Mutating a nanobody against an anti-sigma factor antagonist

The target was an anti-sigma factor antagonist from Bacillota, possibly a single domain of it.

Target sequence: MPLTVKKQGEKLVASIRGDIDHHSALALRNAIDEAISRFRSKTLVLDFSEVTFMDSSGVGLVLGRYRNICAYGGELELRGLSLRHMKIMKLSGIEKIAKIKGGEENVKAAK

Starting nanobody, numbered sequentially along the chain: DVQLVESGGGLVQAGGSLRLSCAASGFTFTPIWEYWGRQAPGKGREWVSGIRVSSGATAYASSVKGRFTISRDNAKNTLYLQMNNLKPEDTALYYCVKIWVDDGDNPNEGTIVLYWGQGTQVTVSS

A model of the two together, with the target as the first chain:
Amino acid sequence: MPLTVKKQGEKLVASIRGDIDHHSALALRNAIDEAISRFRSKTLVLDFSEVTFMDSSGVGLVLGRYRNICAYGGELELRGLSLRHMKIMKLSGIEKIAKIKGGEENVKAAK
Amino acid sequence: DVQLVESGGGLVQAGGSLRLSCAASGFTFTPIWEYWGRQAPGKGREWVSGIRVSSGATAYASSVKGRFTISRDNAKNTLYLQMNNLKPEDTALYYCVKIWVDDGDNPNEGTIVLYWGQGTQVTVSS
Repeated sequence: MPLTVKKQGEKLVASIRGDIDHHSALALRNAIDEAISRFRSKTLVLDFSEVTFMDSSGVGLVLGRYRNICAYGGELELRGLSLRHMKIMKLSGIEKIAKIKGGEENVKAAK
Repeated sequence: DVQLVESGGGLVQAGGSLRLSCAASGFTFTPIWEYWGRQAPGKGREWVSGIRVSSGATAYASSVKGRFTISRDNAKNTLYLQMNNLKPEDTALYYCVKIWVDDGDNPNEGTIVLYWGQGTQVTVSS
């Protein structure tokens, strides 16, 4: 199952499994946006802990979800990024729009 | 556990027709979005057609518009793709994708889930 989106308290948690690429991104986008529309949680969490591969489609997935949740004042949080996937996000400026959790993101920002 | 099973593929001459089906095995919940994709030999996956279940609104890739019709049977919870006037370039593995809500006992605490089928082969000879 490549995605589940579940409300956990005040957060809506999208758990992504497997690859994020050109052909998976459309289905992931539609499923997460449906959950946003239904639950309108204050915080959307994108959990990358089980993502095996990610190209630039992952950046687009994050940016599009940021725009959607910002429309009603929500916040975006990223979890479980590997060091490699974090590098992709950082080069794209994602730290400026999303709170990144995983325990190590603040150390990298000190550079 | 849920599995999606596509059927109705096969070999057909150019100009012919096929009707694809996608059914789920296991327990099911309310579908939200359902669509067909395809993957031609040596090429990436392509979105073909989708339907939003609540409204019945449909959309098509320009390459198939006017020739293919997406529909579903709500009683059987089965997705269909009617493919008419088939061309050799329609040759591909066709797979369905379903986005569901698993709402259990509380609709406001439901889980959105995504499923993929393994596909059914369509081969169009000239």

All structures and effects on binding described here were computed, not measured.

1. I99L, in CDR3, improved predicted binding over the starting design. Isoleucine had rested against N30 and A31 on the target helix, whereas leucine met A31 and E34, and binder I112 lost its packing against target V5. Moving the branch one carbon farther from the backbone probably suited this patch of helix better. The mutation was kept.

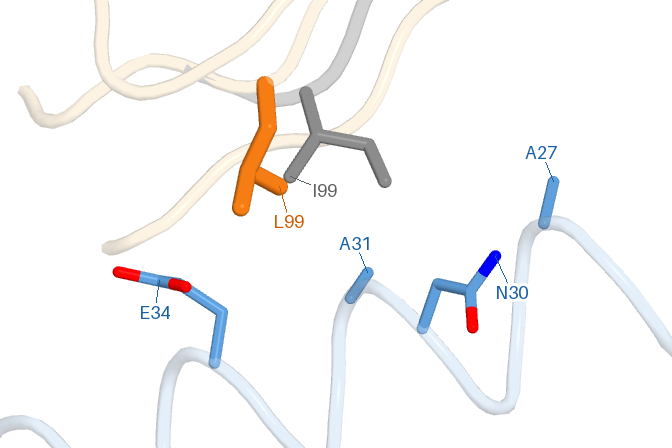
I99L is shown with target A27, N30, A31 and E34, with the old side chain in gray, the new one in orange and target residues in blue. The close-ups each come from a single predicted structure, whose polar contacts are dashed; the discussion ignores those that don't recur across predictions.

2. L114F, also in CDR3, was predicted to destabilize the complex severely. The leucine had nestled among target P2, L3, A27, L28 and A31 while its backbone hydrogen-bonded to that of L3. The mutant could not be placed reliably, perhaps because a rigid ring was too large for this space between strand and helix. Leucine stayed.

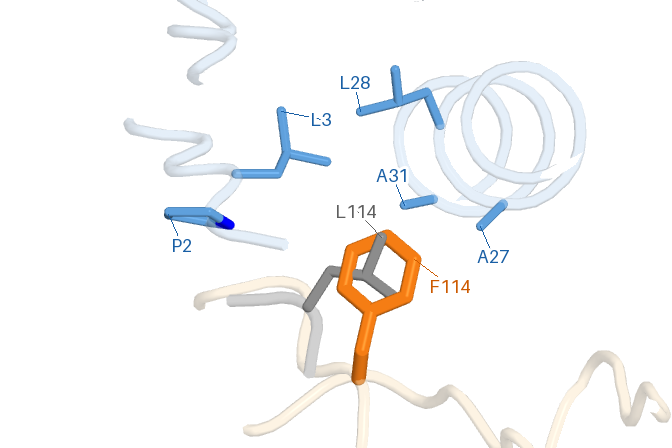
L114F is shown with target P2, L3, A27, L28 and A31.

3. With V113S in CDR3, predicted binding was greatly reduced, and valine was retained. It had lain against target M1, and the serine mutant gave no trustworthy binding arrangement. Serine offers less nonpolar surface and favors an extended backbone less, either of which could matter in a segment paired with the target's strand.

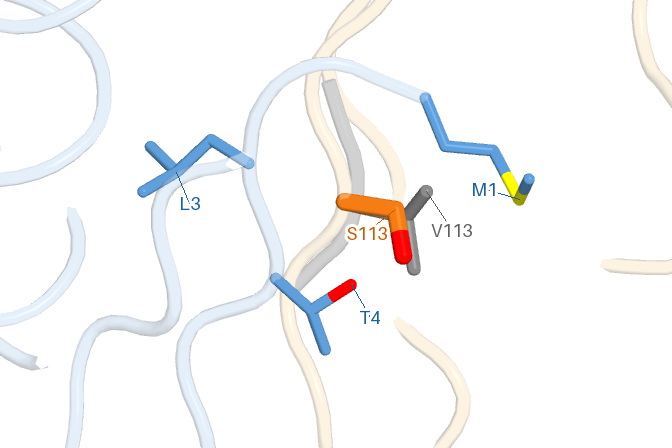
V113S is shown beside target M1, L3 and T4.

4. Y35H, in CDR1, was inferior by the score and was dropped. Tyrosine had only grazed target L26, A27 and N30, yet the smaller, more polar histidine left the binding mode uncertain. Such faint contacts did not explain the loss.

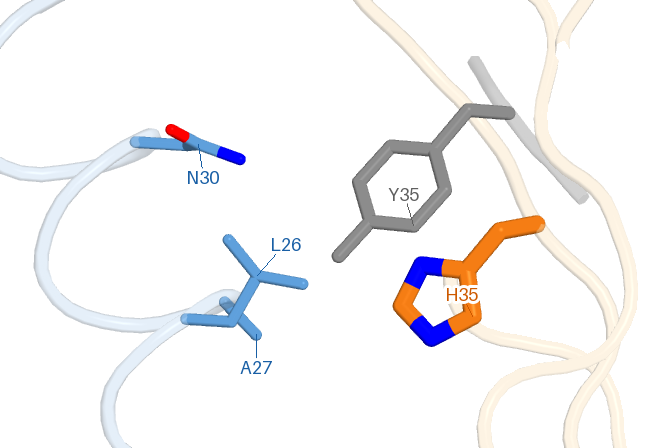
Y35H appears with target L26, A27 and N30.

5. L114I was predicted to be very harmful and was discarded. Leucine had fitted between target P2 and L3 on one side and A27, L28 and A31 on the other, but its isomer produced no dependable complex. Since the two have the same size and similar hydrophobicity, side-chain shape appeared to matter here.

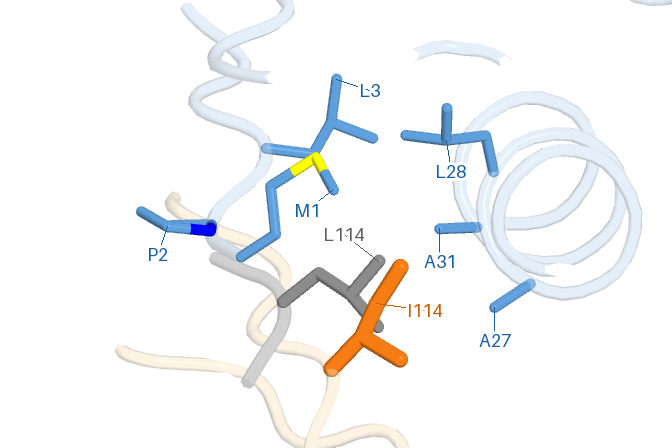
L114I is drawn among target M1, P2, L3, A27, L28 and A31.

6. The CDR3 mutation I112M improved the modelled interface. Methionine preserved the backbone hydrogen bond to target V5 and the packing against A35 and F39, and it also reached E34. A longer, unbranched side chain plausibly followed the helix surface more easily while the backbone stayed paired with the strand. I99L + I112M became the best design so far.

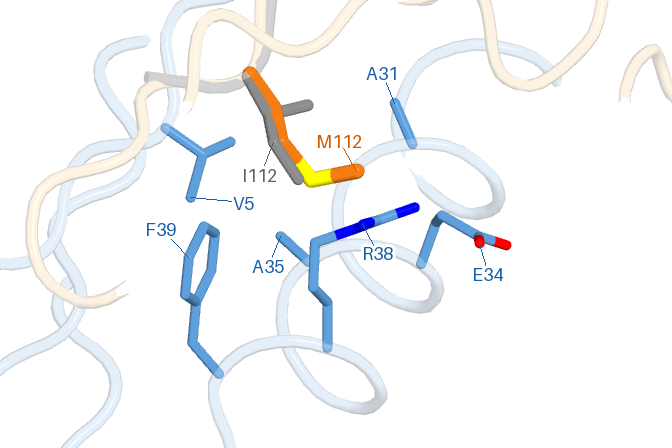
I112M is shown with target V5, A31, E34, A35, R38 and F39.

7. Y35F + P107E was far inferior by the score, and neither mutation was kept. Phenylalanine settled against target A27, which tyrosine had only brushed, but binder L114 lost contact with target L28 and A31. CDR3 position 107 had no lasting target contact as either residue. Removing the tyrosine hydroxyl or replacing a rigid proline with a charged residue might have shifted CDR3, but their effects could not be separated.

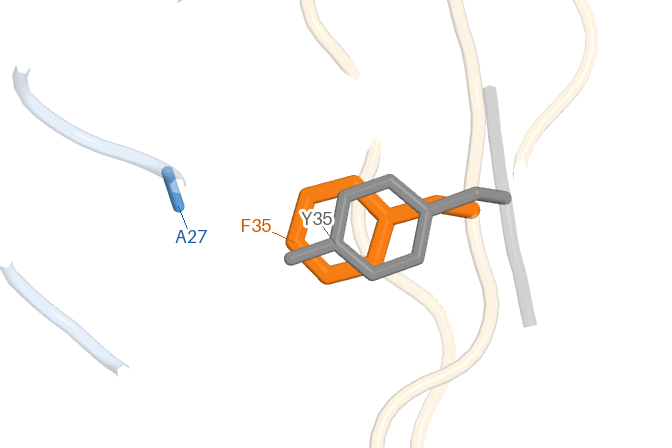
Y35F is shown next to target A27.

8. L99M sharply reduced predicted binding, so leucine remained. It had sat against target A31 and E34, whereas the methionine mutant had no convincing placement. Given the earlier result with isoleucine, this site seemed to prefer leucine's particular branching over hydrophobic bulk alone.

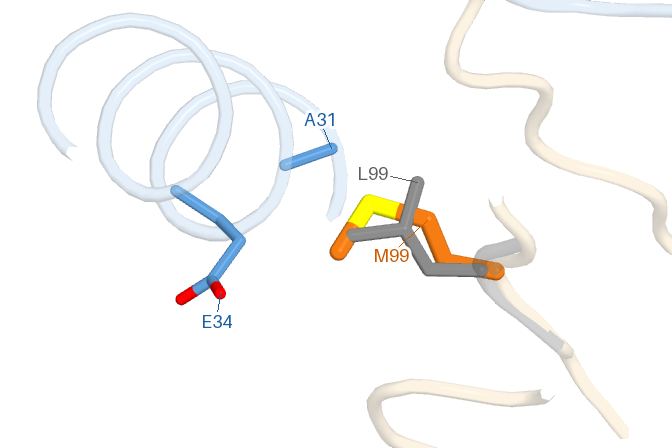
L99M appears beside target A31 and E34.

9. L114Y + Y115D was predicted to destabilize the complex greatly and was rejected. Binder L114 had occupied the space lined by target P2, L3, A27, L28 and A31, and binder Y115 had leaned on target M1. No reliable arrangement emerged for the mutant. Crowding by a ring at 114 would agree with L114F, although the new charge at 115 could also have contributed.

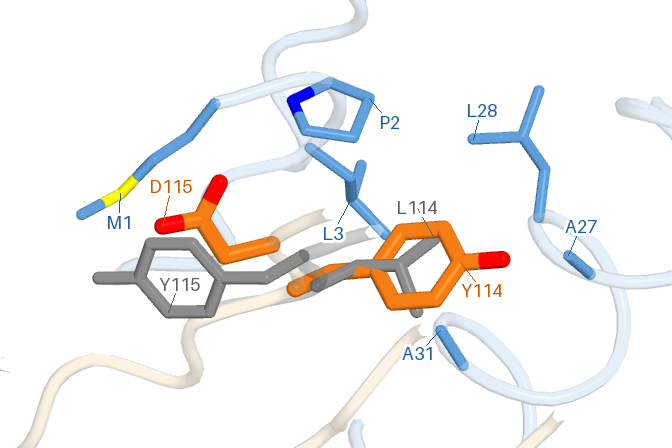
L114Y + Y115D is shown with target M1, P2, L3, A27, L28 and A31.

10. T111Q, in CDR3, left predicted binding essentially unchanged. Threonine had skimmed T4, V5 and K6 on the target strand, and the longer glutamine made firmer contact with T4 and K6. The cost of ordering a flexible side chain may have offset that gain. The best design so far kept threonine.

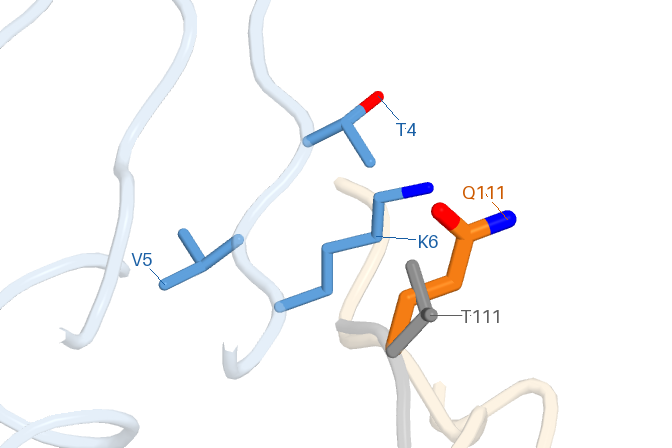
T111Q is drawn with target T4, V5 and K6.

11. L99I + M112W was predicted to be highly harmful and was set aside. Binder L99 had touched target A31 and E34, while binder M112 had lain along E34, A35 and F39 and hydrogen-bonded to the V5 backbone. The mutant's position on the target was uncertain. It reversed an earlier gain and added a bulky indole against the same helix, so the loss could not be assigned to tryptophan alone.

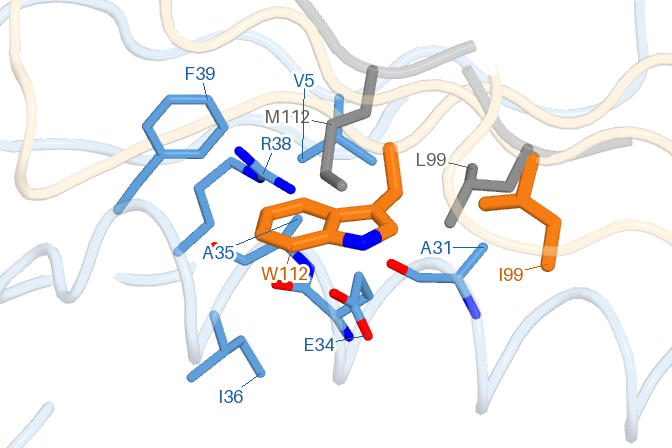
L99I + M112W is laid onto the earlier design's pose, with target V5, A31, E34, A35, I36, R38 and F39.

12. L114F, now in the design carrying M112, was again far inferior by the score. Leucine had still been bridging target P2 and L3 to A27, L28 and A31, and phenylalanine again yielded no credible complex. Methionine at 112 apparently did nothing to accommodate the ring, and L114 was retained.

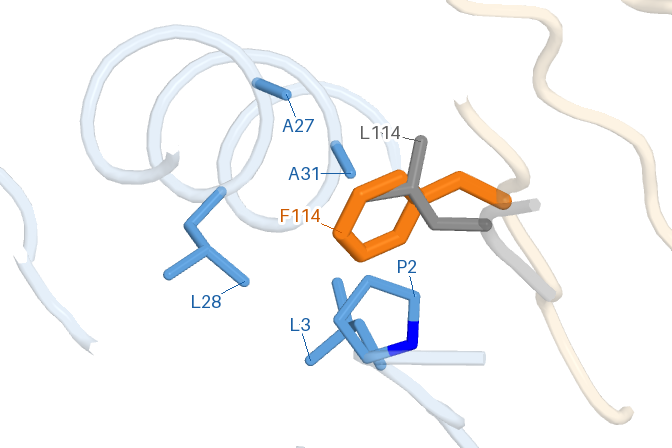
L114F appears among target P2, L3, A27, L28 and A31.

13. S54D + Y115G greatly improved predicted binding. CDR2 position 54 made no persistent target contact before or after, and glycine only brushed target M1 and P2, where tyrosine had packed against M1. The gains lay elsewhere: binder V2 met target M1, binder D103 formed a salt bridge with target R38, and binder G110 made a backbone hydrogen bond with target K7. Removing the ring may have let CDR3 settle along the strand, and the added negative charge may have acted indirectly, but neither mutation was tested alone. Both were carried forward.

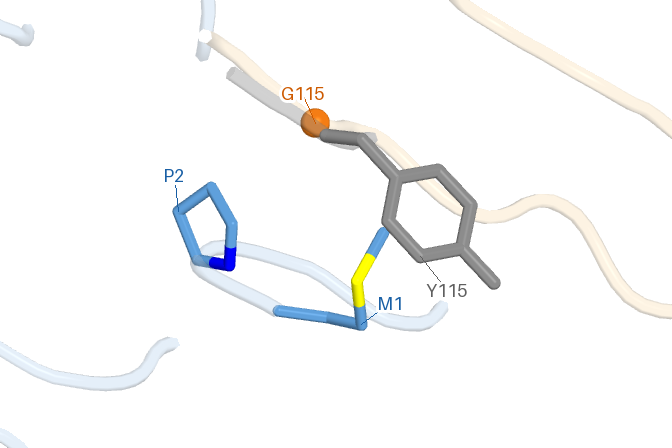
Y115G is shown with target M1 and P2.

14. With E109P in CDR3, the modelled interface deteriorated. Glutamate had lightly touched target K7 and F39, and proline held no steady contact. The backbone bond from binder G110 to target K7 disappeared, as did the contacts of binder V101 and D103 with target R38. Proline's restricted backbone probably reshaped the loop, and glutamate was kept.

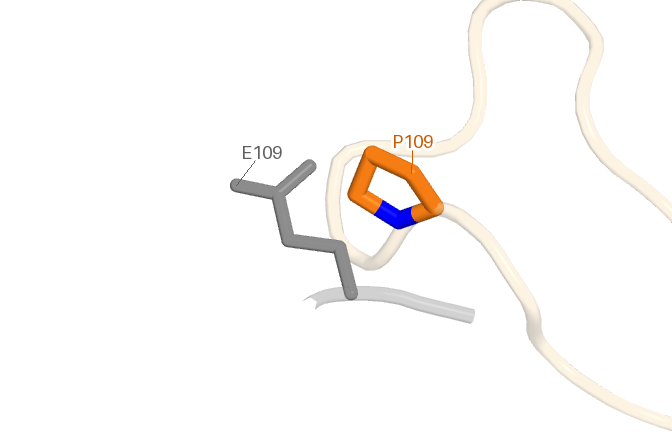
E109P is shown with the old binder laid onto the new pose and no target residue near enough to draw.

15. L114M reduced predicted binding and was not adopted. Like leucine, methionine contacted target L3, A27, L28 and A31 and kept the backbone bond to L3. Binder V113 gained contact with target T4, but the bond between binder G110 and target K7 was lost. The flexible chain seemed to fit the site while subtly disturbing the strand pairing farther along.

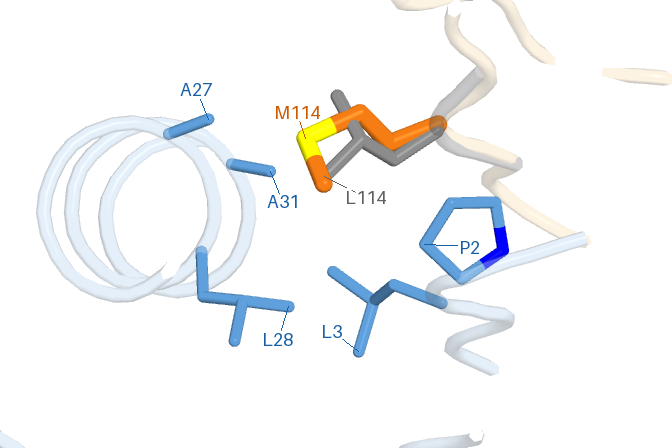
L114M is drawn with target P2, L3, A27, L28 and A31.

16. G115P was predicted to destabilize the complex strongly, so glycine stayed. Its light contacts with target M1 and P2 vanished in the mutant, binder V2 left target M1, and binder L114 left target L28, although binder Y35 gained packing against target A27. Proline likely imposed a backbone shape that kept the neighboring leucine from seating fully.

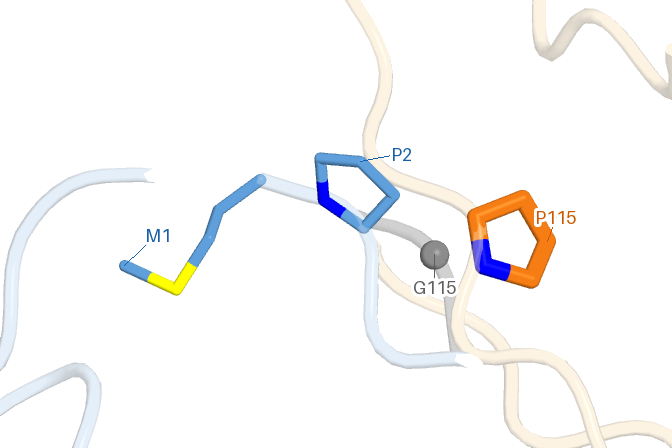
G115P appears beside target M1 and P2.

The best design overall carried S54D + I99L + I112M + Y115G. It was far superior to the start by the score, and its interface was predicted with confidence.

Final sequence: DVQLVESGGGLVQAGGSLRLSCAASGFTFTPIWEYWGRQAPGKGREWVSGIRVDSGATAYASSVKGRFTISRDNAKNTLYLQMNNLKPEDTALYYCVKLWVDDGDNPNEGTMVLGWGQGTQVTVSS

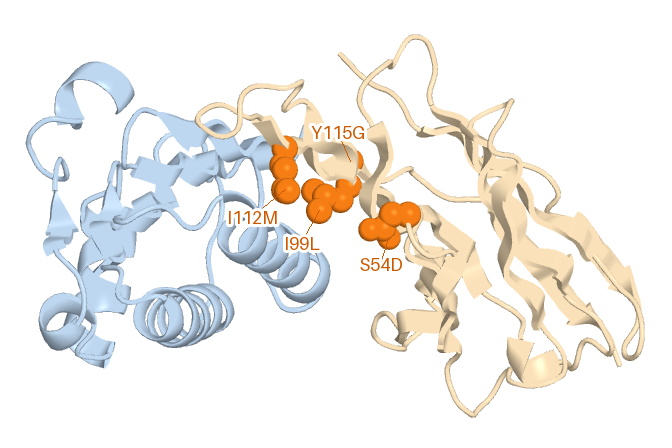
The whole final complex is shown with the target in pale blue, the binder in pale orange and the side chains that differ from the start as orange spheres.

For this target, the predictions favored a CDR3 that paired with the strand while laying nonpolar side chains against the helix. Binder G110, M112 and L114 made backbone hydrogen bonds to target K7, V5 and L3, respectively. The preferred side chains were leucine at 99 and 114, a flexible methionine at 112 and valine at 113, with glycine at 115 favored in combination with aspartate at 54.

Around that core, binder R52 and D103 formed salt bridges with target E34 and R38. Binder I32, W33 and V101 added packing along the helix, while framework V2, R45, W47 and W116 covered the target's N-terminus and the start of the helix.

The predictions argued against an aromatic ring, isoleucine or methionine at binder position 114, methionine at 99, serine at 113, histidine at 35, and proline at 109 or 115. They favored preserving the whole strand pairing and the seating of binder L114 over gaining an isolated contact.